Scientist: The target is the mini-circle protein: MTADETAFRTDPPQTGDERDLLQGFLDFHRGTLLWKIAGLTGDELVQRSVEPSGMSLIGLVRHLTEVERYWFHLCLAGRPGVLQLWTSEHPDGDFDLASAATAEQDVETFRRVVRQSDEIGRGFDLDHTFTRPRRDGEYSVRWLYLHMVEEYARHNGHADLLRERIDGLTGE

The starting design is a 66-residue minibinder: SEEEDRRVAEEQIARFRDFAEVQRDNPDVADLREDVEASPDPEDPVELARALYAARMDVKGKKWGF

Folding the sequences together gives this model.
Amino acid sequence: MTADETAFRTDPPQTGDERDLLQGFLDFHRGTLLWKIAGLTGDELVQRSVEPSGMSLIGLVRHLTEVERYWFHLCLAGRPGVLQLWTSEHPDGDFDLASAATAEQDVETFRRVVRQSDEIGRGFDLDHTFTRPRRDGEYSVRWLYLHMVEEYARHNGHADLLRERIDGLTGE
Amino acid sequence: SEEEDRRVAEEQIARFRDFAEVQRDNPDVADLREDVEASPDPEDPVELARALYAARMDVKGKKWGF
């Protein structure tokens, strides 16, 4: 019996101001990722169950943790990054270095990073602009939230197929 | 804390130096090495670590679309 999805996510609000809608969709997708990994062992979480892809469910958790740190912590807040999930020898170390032994810690790190991202994002108006290192142009915080929803929606689609191949669980 | 931030930064710098040596013939890494050598203040380990992190994430974002 896999976990009830309502323990992991709440539907986004259908009305309200733009920030409430953006946050609601982002939280819905963050929760969807956690639902799609729920109830699985570390060995199941590291399976690359859709050949020839190198993606695994825990790899997606690690990847999205890094994307959260990059956009909210580094780009928006200007904080030094913590690169524990990405080593210097493995540019795709979020996937390639995923391990059954560290899977539980990876999920806890994801939850902590998401809380920190939310604390950061609440400190800025949606019209506030910022730059990212090594790239030209400005981004609005509004764009950042839209992009994060896009990131999660795309990768949750990957998670759906990965999970189905592991134990047959379906649903979005 | 400042002490923990400095320790993490020094570890990240050491990992980058190992990475740059192992990957010296990798064209994807060549731009990273040049950018690090051009860093405005390599003597501040926290700022250097920030630059190293940003450079690596730039390479990763090109592949993964972020």

Where do they meet?

Colleague: Every structure and outcome here comes from prediction, with no binding measured. Binder helix 3 lies across target Y70 and L74, between a basic loop carrying R132, R134 and R135 and an acidic patch of E66, D92 and D94. Helix 1 reaches the target loop around G81 and S88.

Scientist: What does D31Y, in binder helix 2, do?

Colleague: It ranks about the same, so the start remains our template, the design each step builds on. Either side chain only grazes target R134.

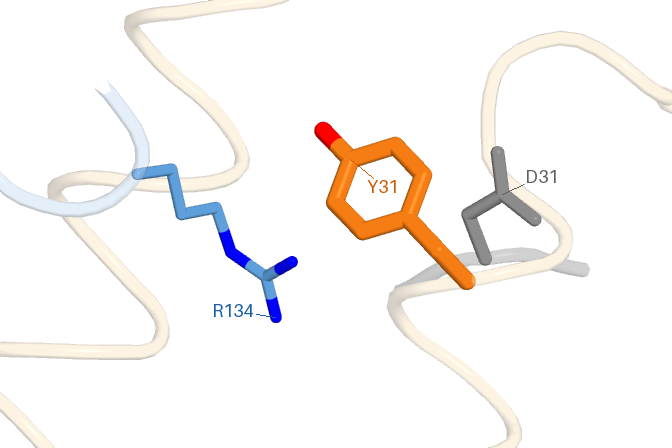
D31Y is shown beside target R134, with the old side chain gray, the new one orange and the target blue. Each close-up shows one of several predicted models, with close polar atoms joined by dashes; some don't hold up in repeat predictions, and the text doesn't count them.

Scientist: And W64M, at the end of helix 3?

Colleague: The rank hardly moves, and tryptophan stays. Methionine keeps the contact with target F95 but gives up H63, H155 and a hydrogen bond to D92, suggesting these are dispensable in this template.

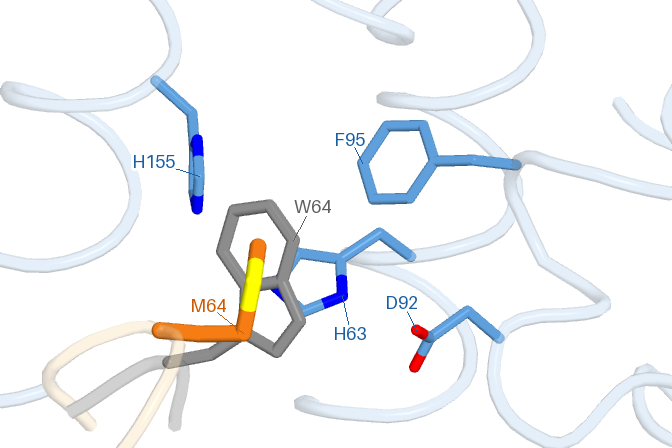
W64M is shown with target H63, D92, F95 and H155.

Scientist: What about M57L, in the same helix?

Colleague: It is predicted to bind more weakly and is dropped. Methionine rests against target E66 and Y70. The variant has no reliable placement, but branched leucine may fit there less well than a flexible chain.

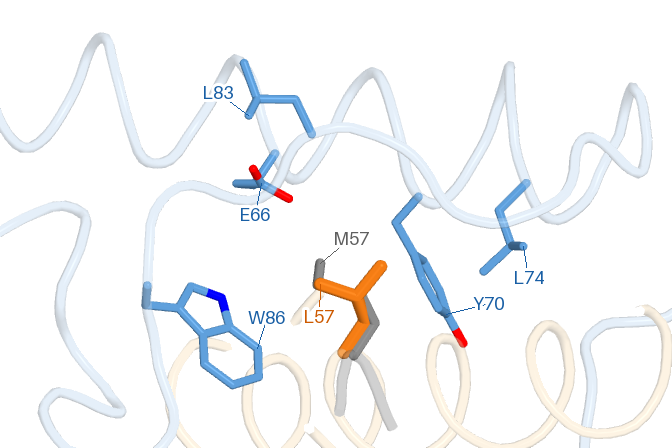
M57L is shown among target E66, Y70, L74, L83 and W86.

Scientist: How does F16T/A54L, in helices 1 and 3, fare?

Colleague: It ranks lower, so neither is kept. Binder F16 has no steady target contact, while A54 touches target P133. Leucine might crowd that spot, or threonine might loosen the binder's fold; with two substitutions and an uncertain complex, we cannot tell.

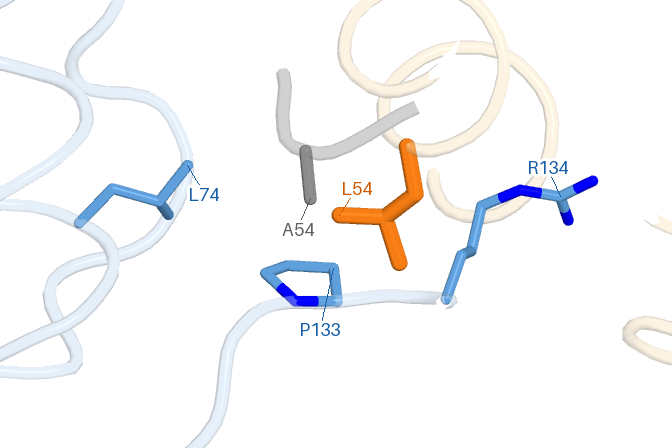
A54L is shown near target L74, P133 and R134.

Scientist: What happens with F66A, at the binder's C-terminus?

Colleague: It is predicted to bind far more tightly and becomes the template. Phenylalanine lies against target H63, V67 and Y70, with a backbone hydrogen bond to R132. Alanine's backbone instead bonds to target W71, H147 and E151. Removing the phenyl ring apparently lets the chain end settle among polar partners.

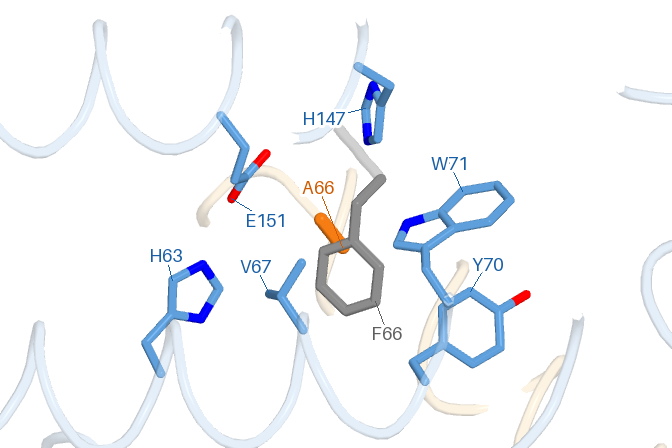
F66A is shown with target H63, V67, Y70, W71, H147 and E151.

Scientist: And F19L/A54D, in helices 1 and 3?

Colleague: That ranks far lower and is discarded. In the template, binder F19 meets target W86, S88 and P91, and binder A54 meets target Y70 and P133. The variant cannot be placed with confidence. Losing the ring or burying a charge could each be responsible.

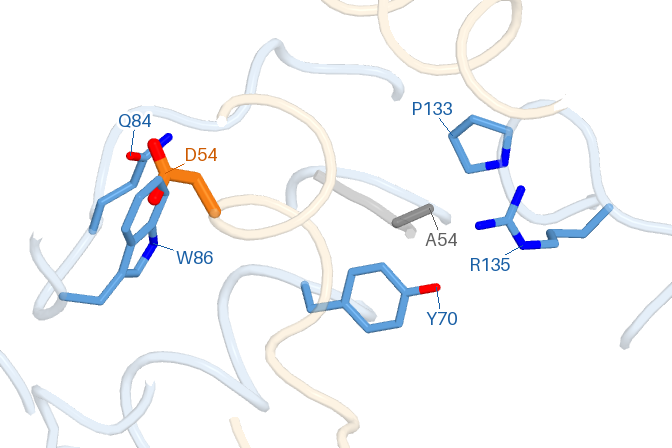
A54D is overlaid on the earlier design's pose, near target Y70, P133 and R135.

Scientist: What does K60R do in helix 3?

Colleague: Predicted binding is much weaker, so lysine stays. It touches target H63 and forms salt bridges with E66 and D94, whereas arginine pairs with D92 and D94. The charge is unchanged, so the broader head group may be the problem.

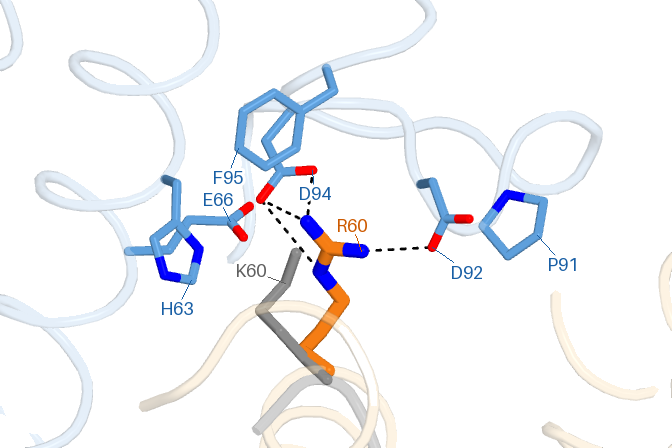
K60R is shown with target H63, E66, D92 and D94.

Scientist: And nearby D58N?

Colleague: It ranks far below the template and is dropped. Aspartate forms salt bridges with target R132 and R135. Asparagine is similar in size but neutral, which points to the lost charge, although its own contacts are uncertain.

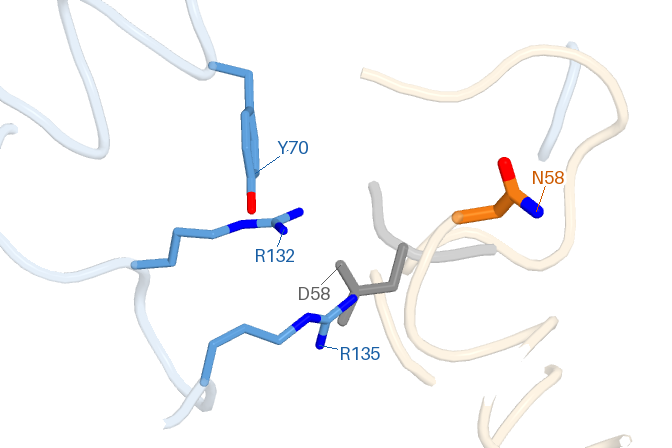
D58N is shown with target Y70, R132 and R135.

Scientist: Back in helix 1, what about F19R?

Colleague: It is predicted to bind far more weakly, and phenylalanine remains. No dependable complex emerges. A flexible, charged chain is probably a poor replacement for a flat ring against target W86 and P91.

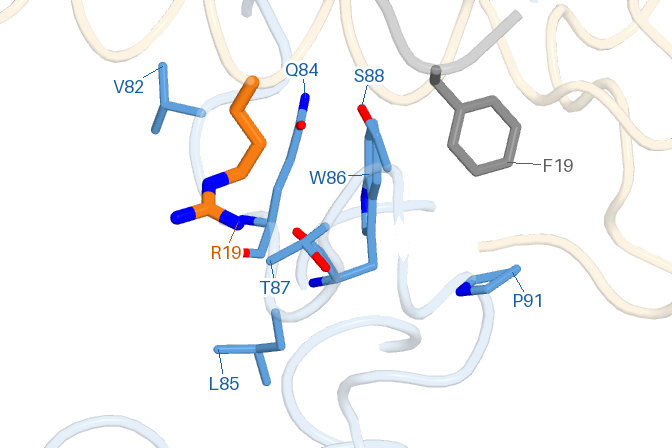
F19R is overlaid on the earlier design's pose, beside target W86, S88 and P91.

Scientist: How does A66H fare at the chain end?

Colleague: It ranks level with the template, which keeps alanine. Histidine preserves the backbone bonds to target W71, H147 and E151 and adds contact with Y70. That suggests the backbone arrangement matters more than having a small side chain.

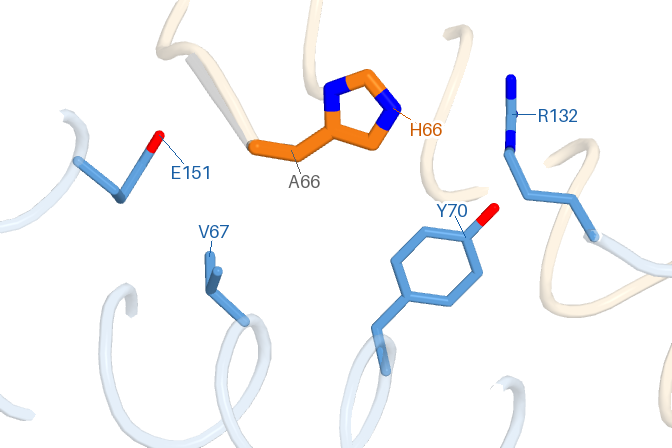
A66H is shown with target V67, Y70, R132 and E151.

Scientist: And Q12F, in helix 1?

Colleague: Predicted binding is essentially unchanged, so it is not adopted. A hydrogen bond to target Q84 gives way to ring contacts with Q84 and W86, seemingly an even trade.

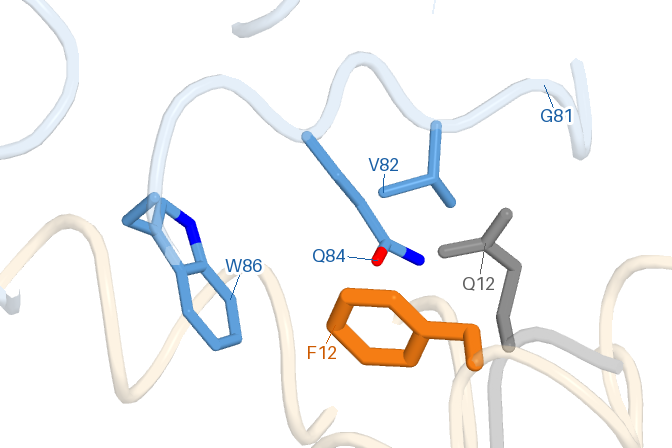
Q12F is shown with target G81, V82, Q84 and W86.

Scientist: What about D5V, early in that helix?

Colleague: It ranks much lower and is set aside. Aspartate only brushes target P80, and the variant has no trustworthy placement. The contacts do not explain this result.

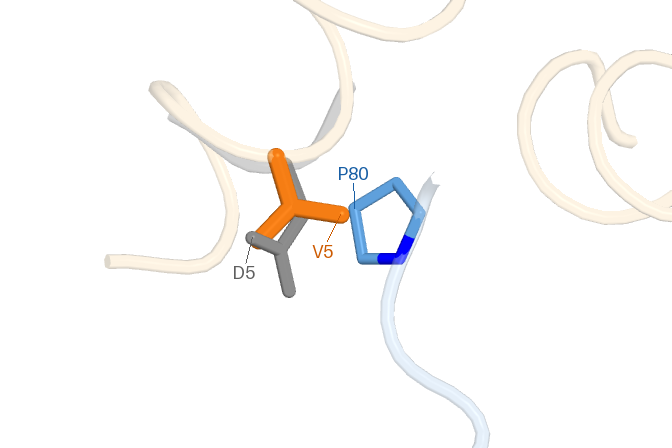
D5V is overlaid on the earlier design's pose, near target P80.

Scientist: What does D58K do in helix 3?

Colleague: It is expected to bind far more weakly, so aspartate stays. The geometry is uncertain, but lysine would bring a positive charge toward target R132 and R135. Together with D58N, this argues for an acid here.

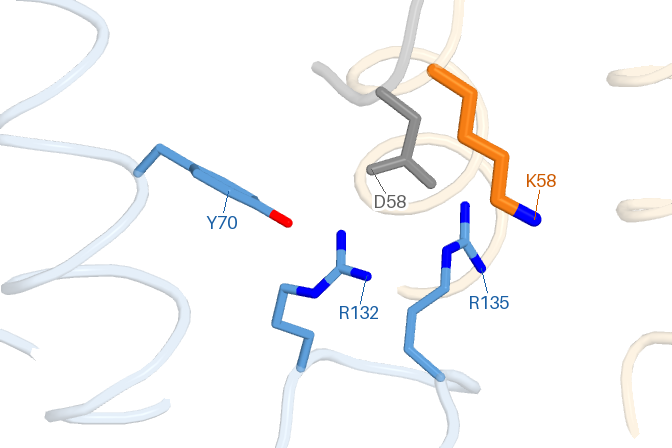
D58K is overlaid on the earlier design's pose, with target Y70, R132 and R135.

Scientist: And V29Y, in the loop after helix 1?

Colleague: It ranks far higher and becomes the template. Valine makes no lasting target contact, whereas tyrosine reaches target P91, and aromatic rings sit well against proline. Elsewhere, binder V8 meets target P80, and binder D31 and D35 gain salt bridges to target R134, while contacts with target Q84 are lost. The benefit may therefore include a wider adjustment.

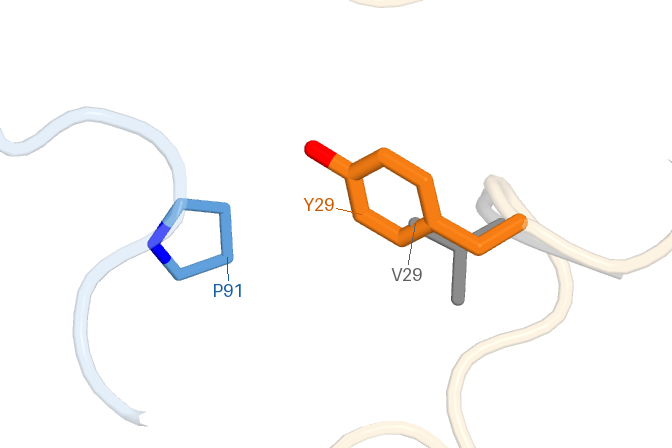
V29Y is shown beside target P91.

Scientist: How about V22E, in helix 1?

Colleague: It is predicted to bind more weakly and is not kept. Both side chains touch target S88 and E89, but glutamate puts a negative charge close to E89, probably causing repulsion. Binder D18 also loses its hydrogen bond to target S88.

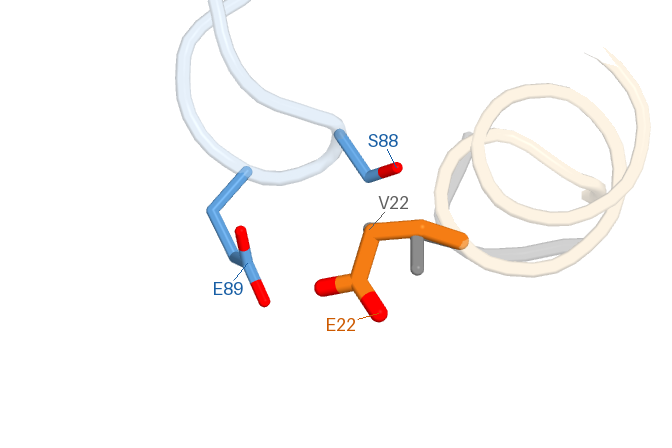
V22E is shown with target S88 and E89.

Scientist: What comes of Q12N/D35L, in helices 1 and 2?

Colleague: This step ranks higher, and both substitutions enter the template. Glutamine touches target V82; the shorter asparagine bonds to the backbone of G81 and rests against L83. Leucine gives up aspartate's salt bridge to target R134 and finds no steady partner. Neither substitution is tested alone, so neither gets the credit.

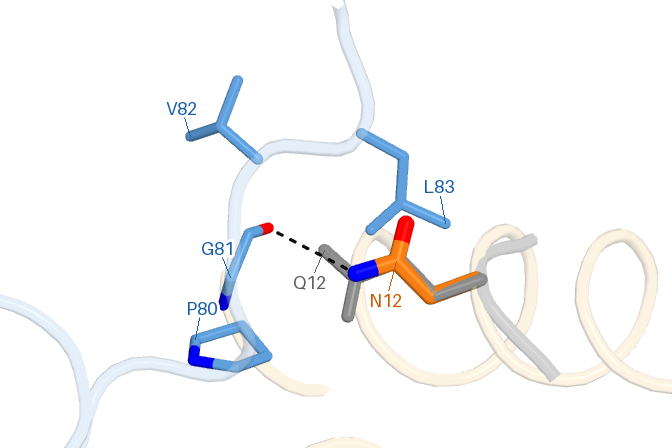
Q12N is shown with target P80, G81, V82 and L83.

Scientist: And F19Q/A55W, in helices 1 and 3?

Colleague: The pair ranks far lower, leaving the template unchanged. Glutamine keeps target W86 and S88 but loses P91, and binder Q23 loses its contacts with target S88 and P91. Tryptophan touches target R134, as alanine does. Blaming the missing phenyl ring fits the other F19 variants, though tryptophan's bulk could contribute.

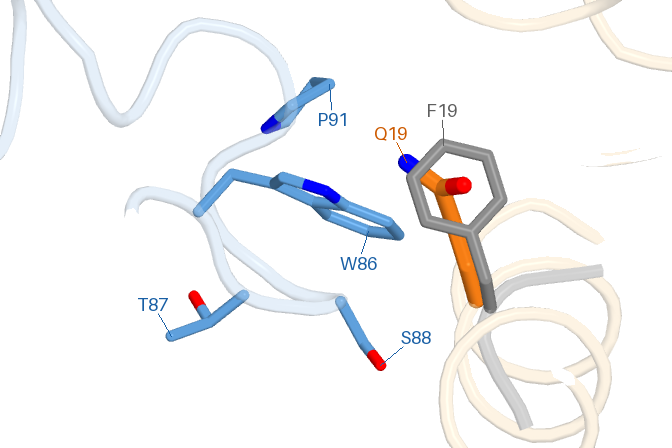
F19Q is shown with target W86, T87, S88 and P91.

Scientist: Which design is best overall?

Colleague: The one carrying Q12N/V29Y/D35L/F66A, which ranks far above the start and has a confidently predicted interface: SEEEDRRVAEENIARFRDFAEVQRDNPDYADLRELVEASPDPEDPVELARALYAARMDVKGKKWGA

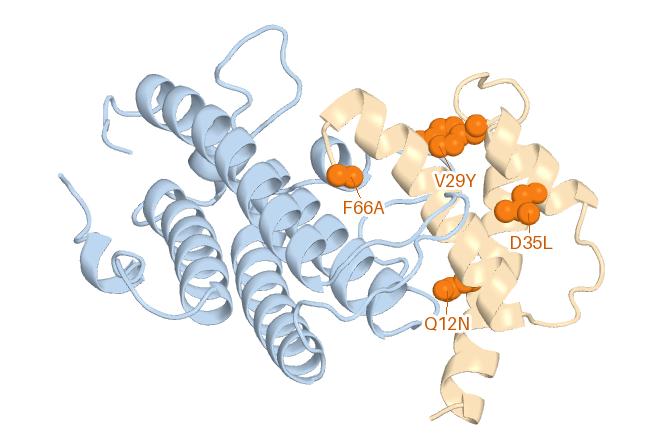
The final complex shows the target in pale blue and the binder in pale orange, with side chains that differ from the start as orange spheres.

Scientist: So what does this target want from a binder?

Colleague: The predictions favor matched charges on helix 3: aspartate at 58 facing the target's arginines, and lysine at 60 facing its acidic patch. Against target Y70 they favor methionine at 57 and perhaps alanine at 54, though that position changes only in paired substitutions. They also favor aromatic rings at binder 19 and 29 around target P91, and a residue at 66, such as alanine or histidine, that lets the backbone reach target W71, H147 and E151. Binder N12 and L35 are favored as a pair.

They argue against phenylalanine at 66, removing the acid at 58, arginine at 60, leucine at 57, losing the ring at 19, an acid at 22 beside target E89 and, for unclear reasons, valine at 5.